# Side-chain changes in a minibinder against a YtxH domain protein

The target is a YtxH domain-containing protein from Candidatus Magasanikbacteria; the sequence used may be just one domain of it.

Target sequence: MGKFKKGLFLGGLIGAGLTWMSTTKKGREVRDEILDKAAEVYEDLKKKVMASEQYKKMTKSQFVSMVRDTVDKYAAKNGLADNVKTMMVKLVSAQWDRLRKEIAEKK

The binder is a helical miniprotein of 72 residues.

Starting design: SFRRRLNRAVAEAERLIEEARREGATESAKRRAVRRIIRIFSREAKRSKGDEEEERILMNQFMELILLLEGQ

Modelled complex:
């Protein structure tokens, strides 16, 4: 389990749903798989943003576009269902404030 | 019989989503809808008694419904 899952913000409707899913064996398996995939995308985007100095000028909207593009490519390569793809986009996009905080603490 | 339980659960959840939309799709209305949908799917998950295929199908449909509700 990566750092992403340890500090993941799961508020709102998506968070409530994922919390409930973890109450069954199959639901927990699906939840963990989604979170693992989302963590992979988040860490990849974090590296790209940090390396490019993009973080100085990037807006939330630009971050969400990057997330969507990355998840679309990931989903096409791995054959992910549309609902999983959408869930990943929402989960990673919700981490924008966390990303900005982590960048500020490193600089 | 599982198919009938699933269809009934989905139909009931869709009614709750439409109700939330008619109430203005506010945060409060959506939260109430989520609680009720969770209750429906909890009941159906229990009735499946650990059947992995039924649980998988229930989880997939649940995700569809939550995303539909969230996107209002």
């Amino acid at each position: 389990m990566g750092k992403f899952k340890k500090g993941l913000f799961l508020g709102g409707l998506i968070g409530a749903g994922l919390t409930w899913m973890s109450t069954t064996k199959k639901g927990r398996e699906v939840r963990d798989e989604i979170l693992d995939k989302a963590a992979e995308v988040y860490e990849d985007l974090k590296k790209k943003v940090m390396a490019s100095e993009q973080y100085k000028k990037m807006t939330k909207s630009q971050f969400v576009s990057m997330v969507r593009d990355t998840v679309d490519k990931y989903a096409a390569k791995n054959g992910l269902a549309d609902n999983v793809k959408t869930m990943m986009v929402k989960l990673v996009s919700a981490q924008w404030d966390r990303l900005r905080k982590e960048i500020a603490e490193k600089k | 019989s599982f198919r009938r339980r699933l269809n009934r659960a989905v139909a009931e959840a869709e009614r709750l989503i439409e109700e939330a939309r008619r109430e203005g799709a506010t945060e409060s209305a959506k939260r109430r809808a989520v609680r009720r949908i969770i209750r429906i799917f909890s009941r159906e998950a229990k009735r499946s008694k650990g059947d992995e295929e039924e649980e998988r199908i229930l989880m997939n449909q649940f995700m569809e419904l939550i995303l539909l509700l969230e996107g209002q």

The site is mostly helical, drawing on target residues between Gly11 and Leu35 and between Asn83 and Leu91. The binder faces it with helices 2 and 3. All structures and outcomes here come from computation, and none is an experimental measurement. Each trial alters the template, meaning the best design so far.

## Trial 1: alanine in place of Ser42

This helix 2 variant is predicted to bind more weakly than the template. The binder's Ser42 hydrogen-bonds to the target's Trp20, whereas alanine, lacking a hydroxyl, only rests against it. The lost bond may account for the decline, which a new contact between binder Met63 and target Ile34 does not offset. Serine stays.

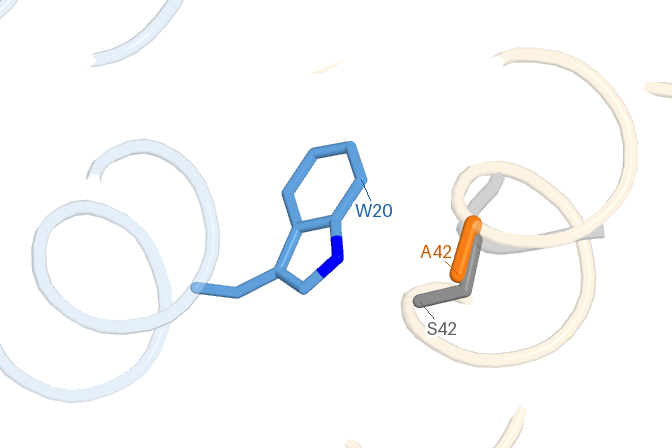
Alanine in place of Ser42 beside target Trp20, with the old side chain gray, the new one orange and target residues blue. In every panel, a dashed line is a polar contact in that particular model; only those that persist from model to model count as bonds in the text.

## Trial 2: valine in place of Met63

The result is far inferior by the score. From helix 3, methionine reaches the target's Met21, Val30 and Met87. Valine keeps Met21 and touches Asn83 but loses the other two, so it is probably too short for this greasy patch. Hydrogen bonds from binder Glu55 and Asn60 also disappear, although Glu52 gains a salt bridge to target Lys26.

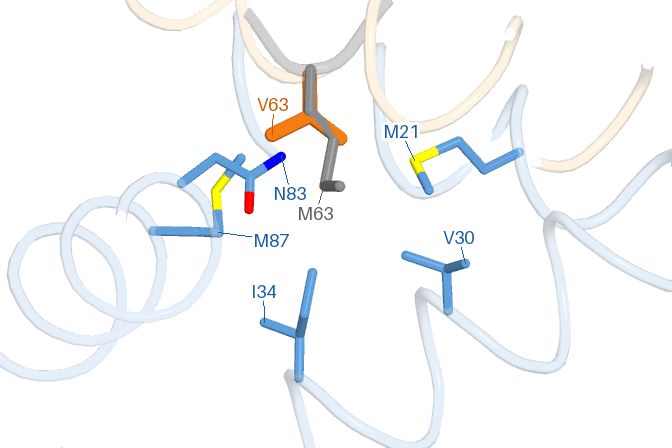
Valine in place of Met63, with target Met21, Val30, Ile34, Asn83 and Met87.

## Trial 3: phenylalanine in place of Leu69

Predicted binding is much weaker. Leu69, near the end of helix 3, lies against the target's Leu13. The variant cannot be placed reliably on the target, so its contacts are unknown; a rigid ring may fit poorly where leucine sits.

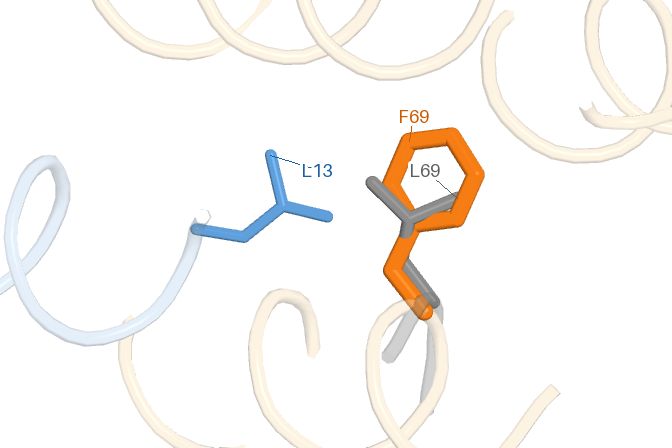
Phenylalanine in place of Leu69, next to target Leu13.

## Trial 4: leucine in place of Glu70

This change, too, leaves the design far inferior by the score. The binder's Glu70 lies along target Leu13 and Ile14 and forms a salt bridge with Lys90. Leucine cannot make such polar interactions, a plausible cause, though the modelled complex is too uncertain to confirm it.

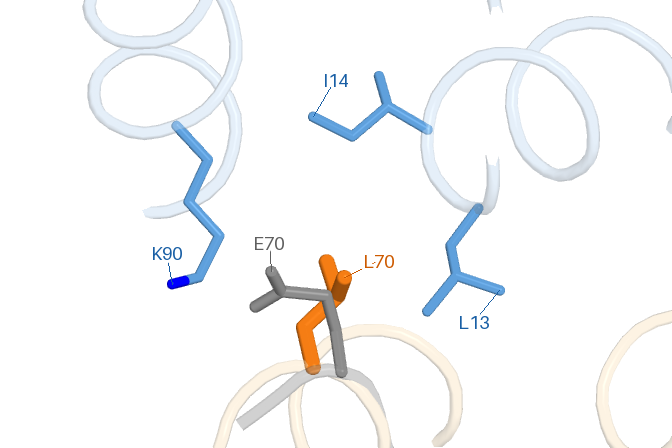
Leucine in place of Glu70, with target Leu13, Ile14 and Lys90.

## Trial 5: glutamine in place of Leu67

The design is predicted to bind much more weakly. Leu67 on helix 3 nestles against the target's Asn83, Thr86, Met87 and Lys90. No dependable arrangement emerges with glutamine, perhaps because its amide is costly to bury where a hydrocarbon sat.

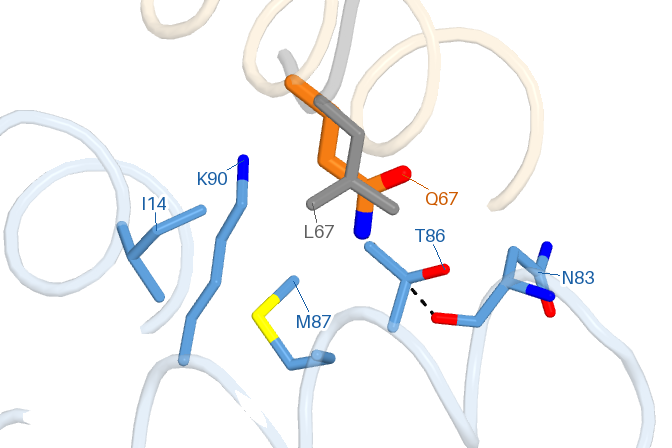
Glutamine in place of Leu67, among target Ile14, Asn83, Thr86, Met87 and Lys90.

## Trial 6: tyrosine in place of Met63

By the score, this variant is far inferior. It yields no trustworthy complex to compare with methionine's contacts to target Met21, Val30 and Met87. One possibility is that tyrosine's hydroxyl finds no partner in these nonpolar surroundings. The starting design remains the template.

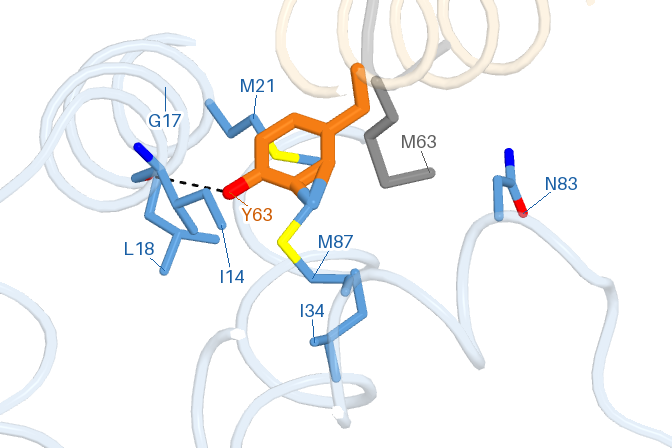
Tyrosine in place of Met63, with target residues including Leu18, Met21, Ile34 and Met87.

## Trial 7: aspartate in place of Glu52, tyrosine in place of Met59, leucine in place of Asn60

Together, these helix 3 changes are predicted to bind more tightly. Tyr59 keeps methionine's contacts with target Trp20, Met21 and Gly27, adds Lys26 and Val30, and hydrogen-bonds to Thr24. Leu60 trades a hydrogen bond to Asn83 for nonpolar contact with Val30, Ile34 and Met87. Asp52 leans on Lys26, giving up glutamate's salt bridge to Lys25.

Elsewhere, binder Arg56 leaves target Lys26 to pair with Glu33, while Ser42 and Glu55 lose their hydrogen bonds. Broader hydrophobic coverage may explain the gain, but this trial cannot apportion the credit. All three changes enter the template.

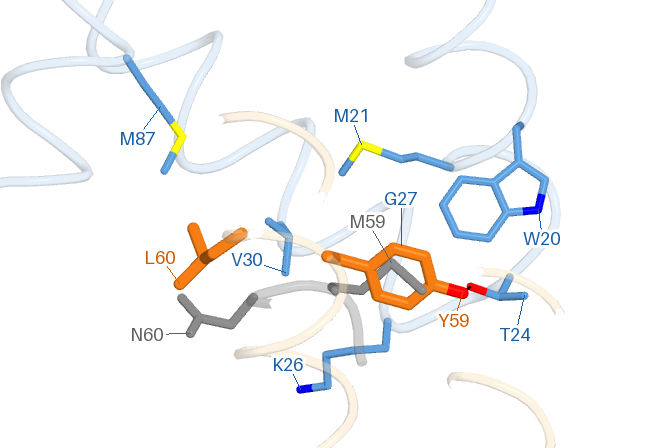
Tyrosine in place of Met59 and leucine in place of Asn60, with target Trp20, Met21, Thr24, Lys26, Gly27, Val30 and Met87.

## Trial 8: methionine in place of Ser42, lysine in place of Leu67, isoleucine in place of Leu69

The combination is far inferior to the new template by the score. In that template, Ser42 touches target Trp20, Leu69 touches Leu13, and Leu67 sits among Ile14, Met87, Lys90 and Leu91. The variant's placement is unresolved. A positive charge in that largely nonpolar patch, beside Lys90, is a reasonable suspect, but either of the other changes could be responsible.

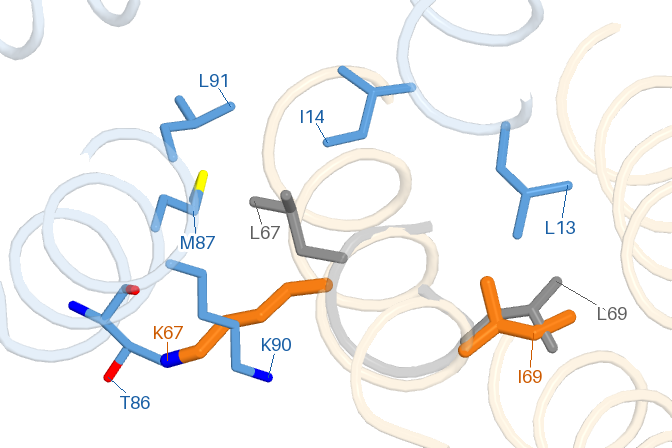
Lysine in place of Leu67 and isoleucine in place of Leu69, overlaid on the template's pose near target Leu13, Ile14, Met87, Lys90 and Leu91.

## Trial 9: phenylalanine in place of Val34, glutamate in place of Asp52, methionine in place of Tyr59

This set is predicted to bind more weakly. On helix 2, Phe34 adds target Ala16 and Gly17 to valine's contact with Leu13. Glu52 gains a salt bridge to Lys26, and Ser42 recovers its hydrogen bond to Trp20. Met59, however, lacks tyrosine's bond to Thr24 and its contact with Lys26. Those losses may outweigh the gains, though no change is tested alone here.

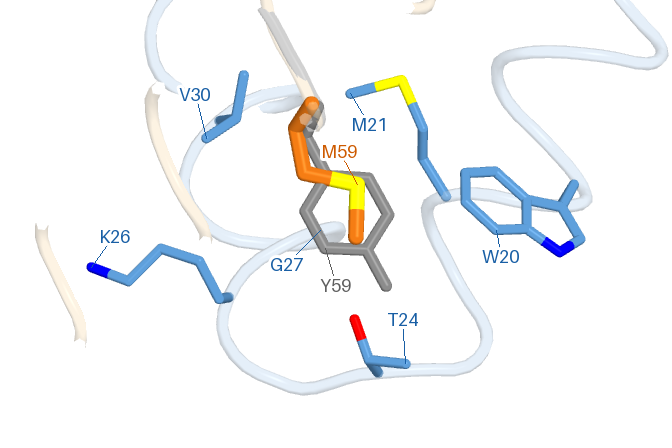
Methionine in place of Tyr59, with target Trp20, Met21, Thr24, Lys26, Gly27 and Val30.

## Trial 10: leucine in place of Glu55

Predicted binding becomes much weaker. Glu55 on helix 3 rests against the target's Lys26, and the leucine variant has no credible docked structure. An acidic group near lysine may help even without a salt bridge, but one lost contact hardly explains so large a drop.

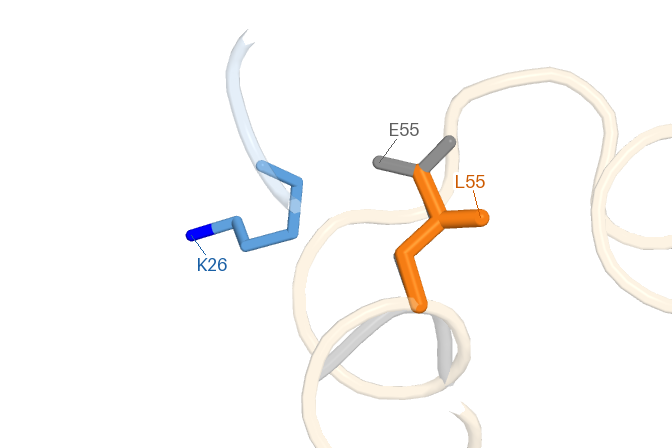
Leucine in place of Glu55, overlaid on the template's pose beside target Lys26.

## Trial 11: isoleucine in place of Tyr59

The variant is inferior by the score. Isoleucine still touches target Trp20, Met21, Gly27 and Val30 but, like methionine, misses Lys26 and cannot hydrogen-bond to Thr24. Binder Arg56 also loses its salt bridge to Glu33, while Ser42 and Leu60 gain hydrogen bonds. This single change suggests that tyrosine's reach and hydroxyl offer more than hydrophobicity alone.

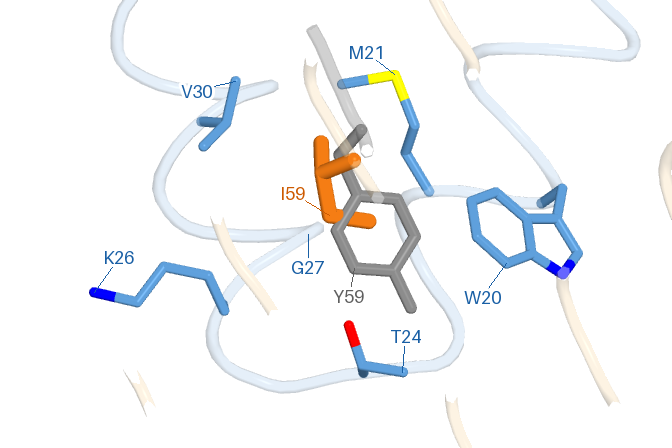
Isoleucine in place of Tyr59, with target Trp20, Met21, Thr24, Lys26, Gly27 and Val30.

## Trial 12: phenylalanine in place of Met63

With this change, the design is predicted to bind more tightly. The template's methionine touches target Met21, Ile34 and Met87; phenylalanine keeps these and reaches Leu18. Binder Leu60 and Leu67 slip away from Met87 and Lys90, respectively. The ring appears to fill the hydrophobic pocket more completely. Tyrosine's poor showing here may reflect its hydroxyl, although it was tried on an earlier template. Phe63 is carried forward.

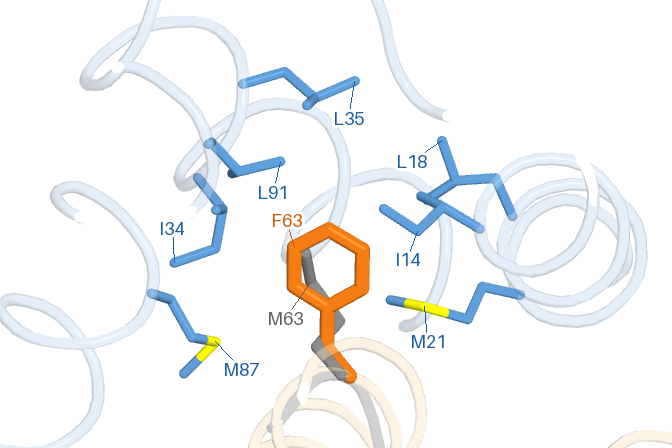
Phenylalanine in place of Met63, with target Ile14, Leu18, Met21, Ile34, Leu35, Met87 and Leu91.

## Trial 13: tryptophan in place of Tyr59

The design is far inferior by the score. Despite its size, tryptophan keeps only target Trp20, Met21 and Gly27, losing Lys26, Val30 and the hydrogen bond to Thr24. Binder Phe41 also parts from Trp20. The wider double ring probably cannot settle where tyrosine does.

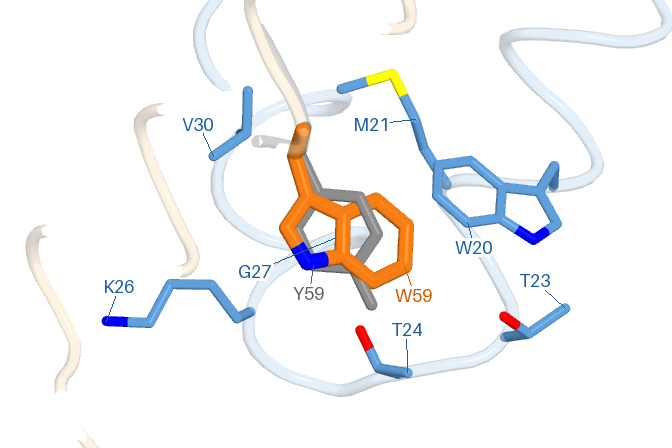
Tryptophan in place of Tyr59, with target residues including Trp20, Met21, Thr24, Lys26 and Val30.

## Trial 14: aspartate in place of Leu68

This variant is superior by the score. Leu68, late in helix 3, only grazes the target's Lys90, whereas aspartate forms a salt bridge with it. Binder Glu70 also picks up a contact with target Gly11. The likely benefit is that an underused hydrophobic residue gives way to a complementary charge. Asp68 joins the template.

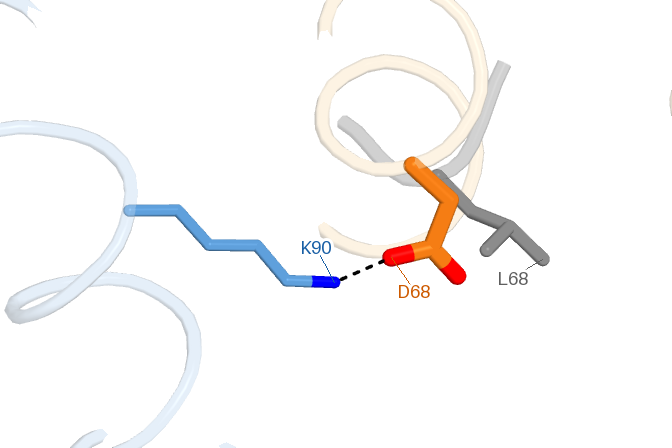
Aspartate in place of Leu68, beside target Lys90.

## Trial 15: tyrosine in place of Asp52

The change is predicted to make the design bind much more weakly. Tyrosine preserves the contact with target Lys26 and even adds a hydrogen bond to it. Farther along helix 3, though, binder Phe62 loses Gly17, Trp20 and Met21. The bulky, uncharged ring may shift the helix, sacrificing central packing for a bond at the edge.

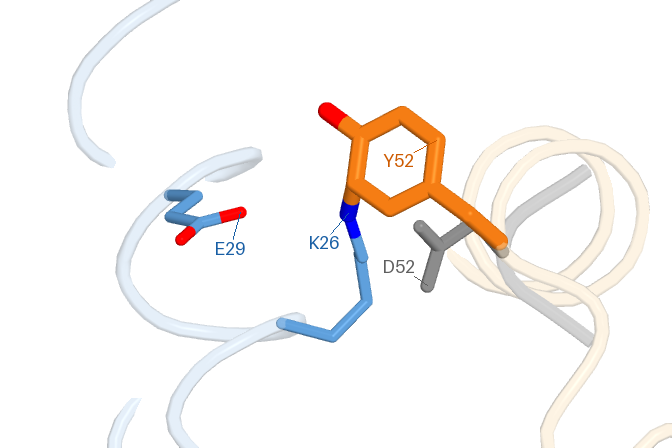
Tyrosine in place of Asp52, with target Lys26 and Glu29.

## Trial 16: valine in place of Leu67

Predicted binding is essentially unchanged. Leucine touches target Ile14, Met87 and Leu91, while valine keeps Ile14 and exchanges the others for Lys90. Set beside the glutamine result, this suggests that nonpolar character matters more here than exact size. The template retains leucine.

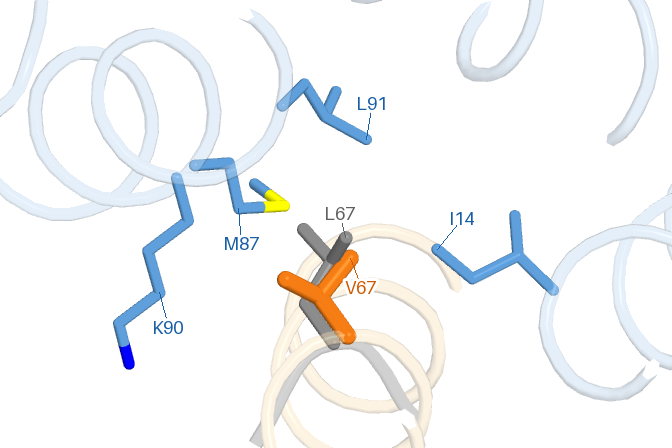
Valine in place of Leu67, with target Ile14, Met87, Lys90 and Leu91.

## Trial 17: threonine in place of Phe63

By the score, the variant is far inferior. In the current template, phenylalanine contacts target Leu18, Met21, Ile34, Met87 and Leu91; threonine reaches only Ile34 and Met87. Binder Leu60 gains Val84, and Glu70 loses Gly11. Like valine, this short, branched residue probably leaves the pocket underfilled, and it also brings in a hydroxyl.

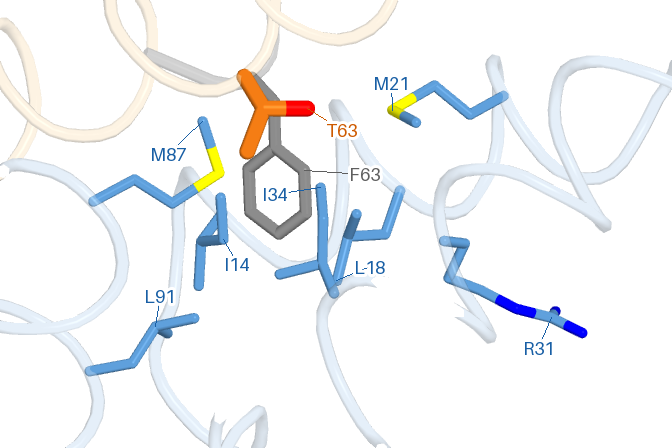
Threonine in place of Phe63, with target residues including Leu18, Met21, Ile34, Met87 and Leu91.

## The final design

The best design is the template from trial 14, which differs from the start by Asp52, Tyr59, Leu60, Phe63 and Asp68. It is predicted to bind much more tightly than the starting design, and its interface is modelled with confidence.

Final sequence: SFRRRLNRAVAEAERLIEEARREGATESAKRRAVRRIIRIFSREAKRSKGDDEEERILYLQFFELILDLEGQ

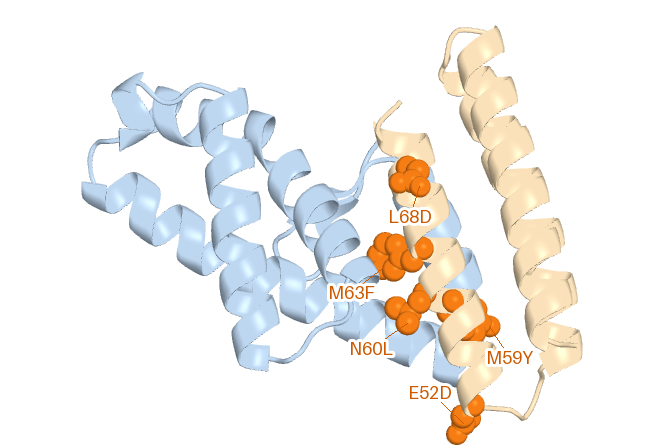
The whole final complex, with the target pale blue, the binder pale orange and the side chains that differ from the start as orange spheres.

## What this target wants from a binder

The predictions favor a hydrophobic core supplied mainly by binder helix 3. Position 63 does best with a large, nonpolar ring, phenylalanine, against target Leu18, Met21, Ile34, Met87 and Leu91. Position 59 prefers tyrosine, which covers Trp20 and Met21 while hydrogen-bonding to Thr24. Position 67 accepts leucine or valine, and leucine suits position 69 beside Leu13. Binder Leu60 and Phe62 extend this core, and Ile38, Phe41 and Ser42 on helix 2 flank target Trp20; of these, only Ser42 is tested alone, and it outperforms alanine.

Around the core, the predictions favor acidic binder residues: Asp52 and Glu55 near target Lys26, Asp68 paired with Lys90, and Glu70, which in the final model hydrogen-bonds to the backbone of Leu13 and Ile14.

They disfavor short or hydroxyl-bearing side chains at 63, isoleucine or tryptophan at 59, glutamine at 67, phenylalanine at 69, tyrosine at 52 and leucine at 55 or 70. An added contact at the edge is not expected to help if it disturbs the packing at the center.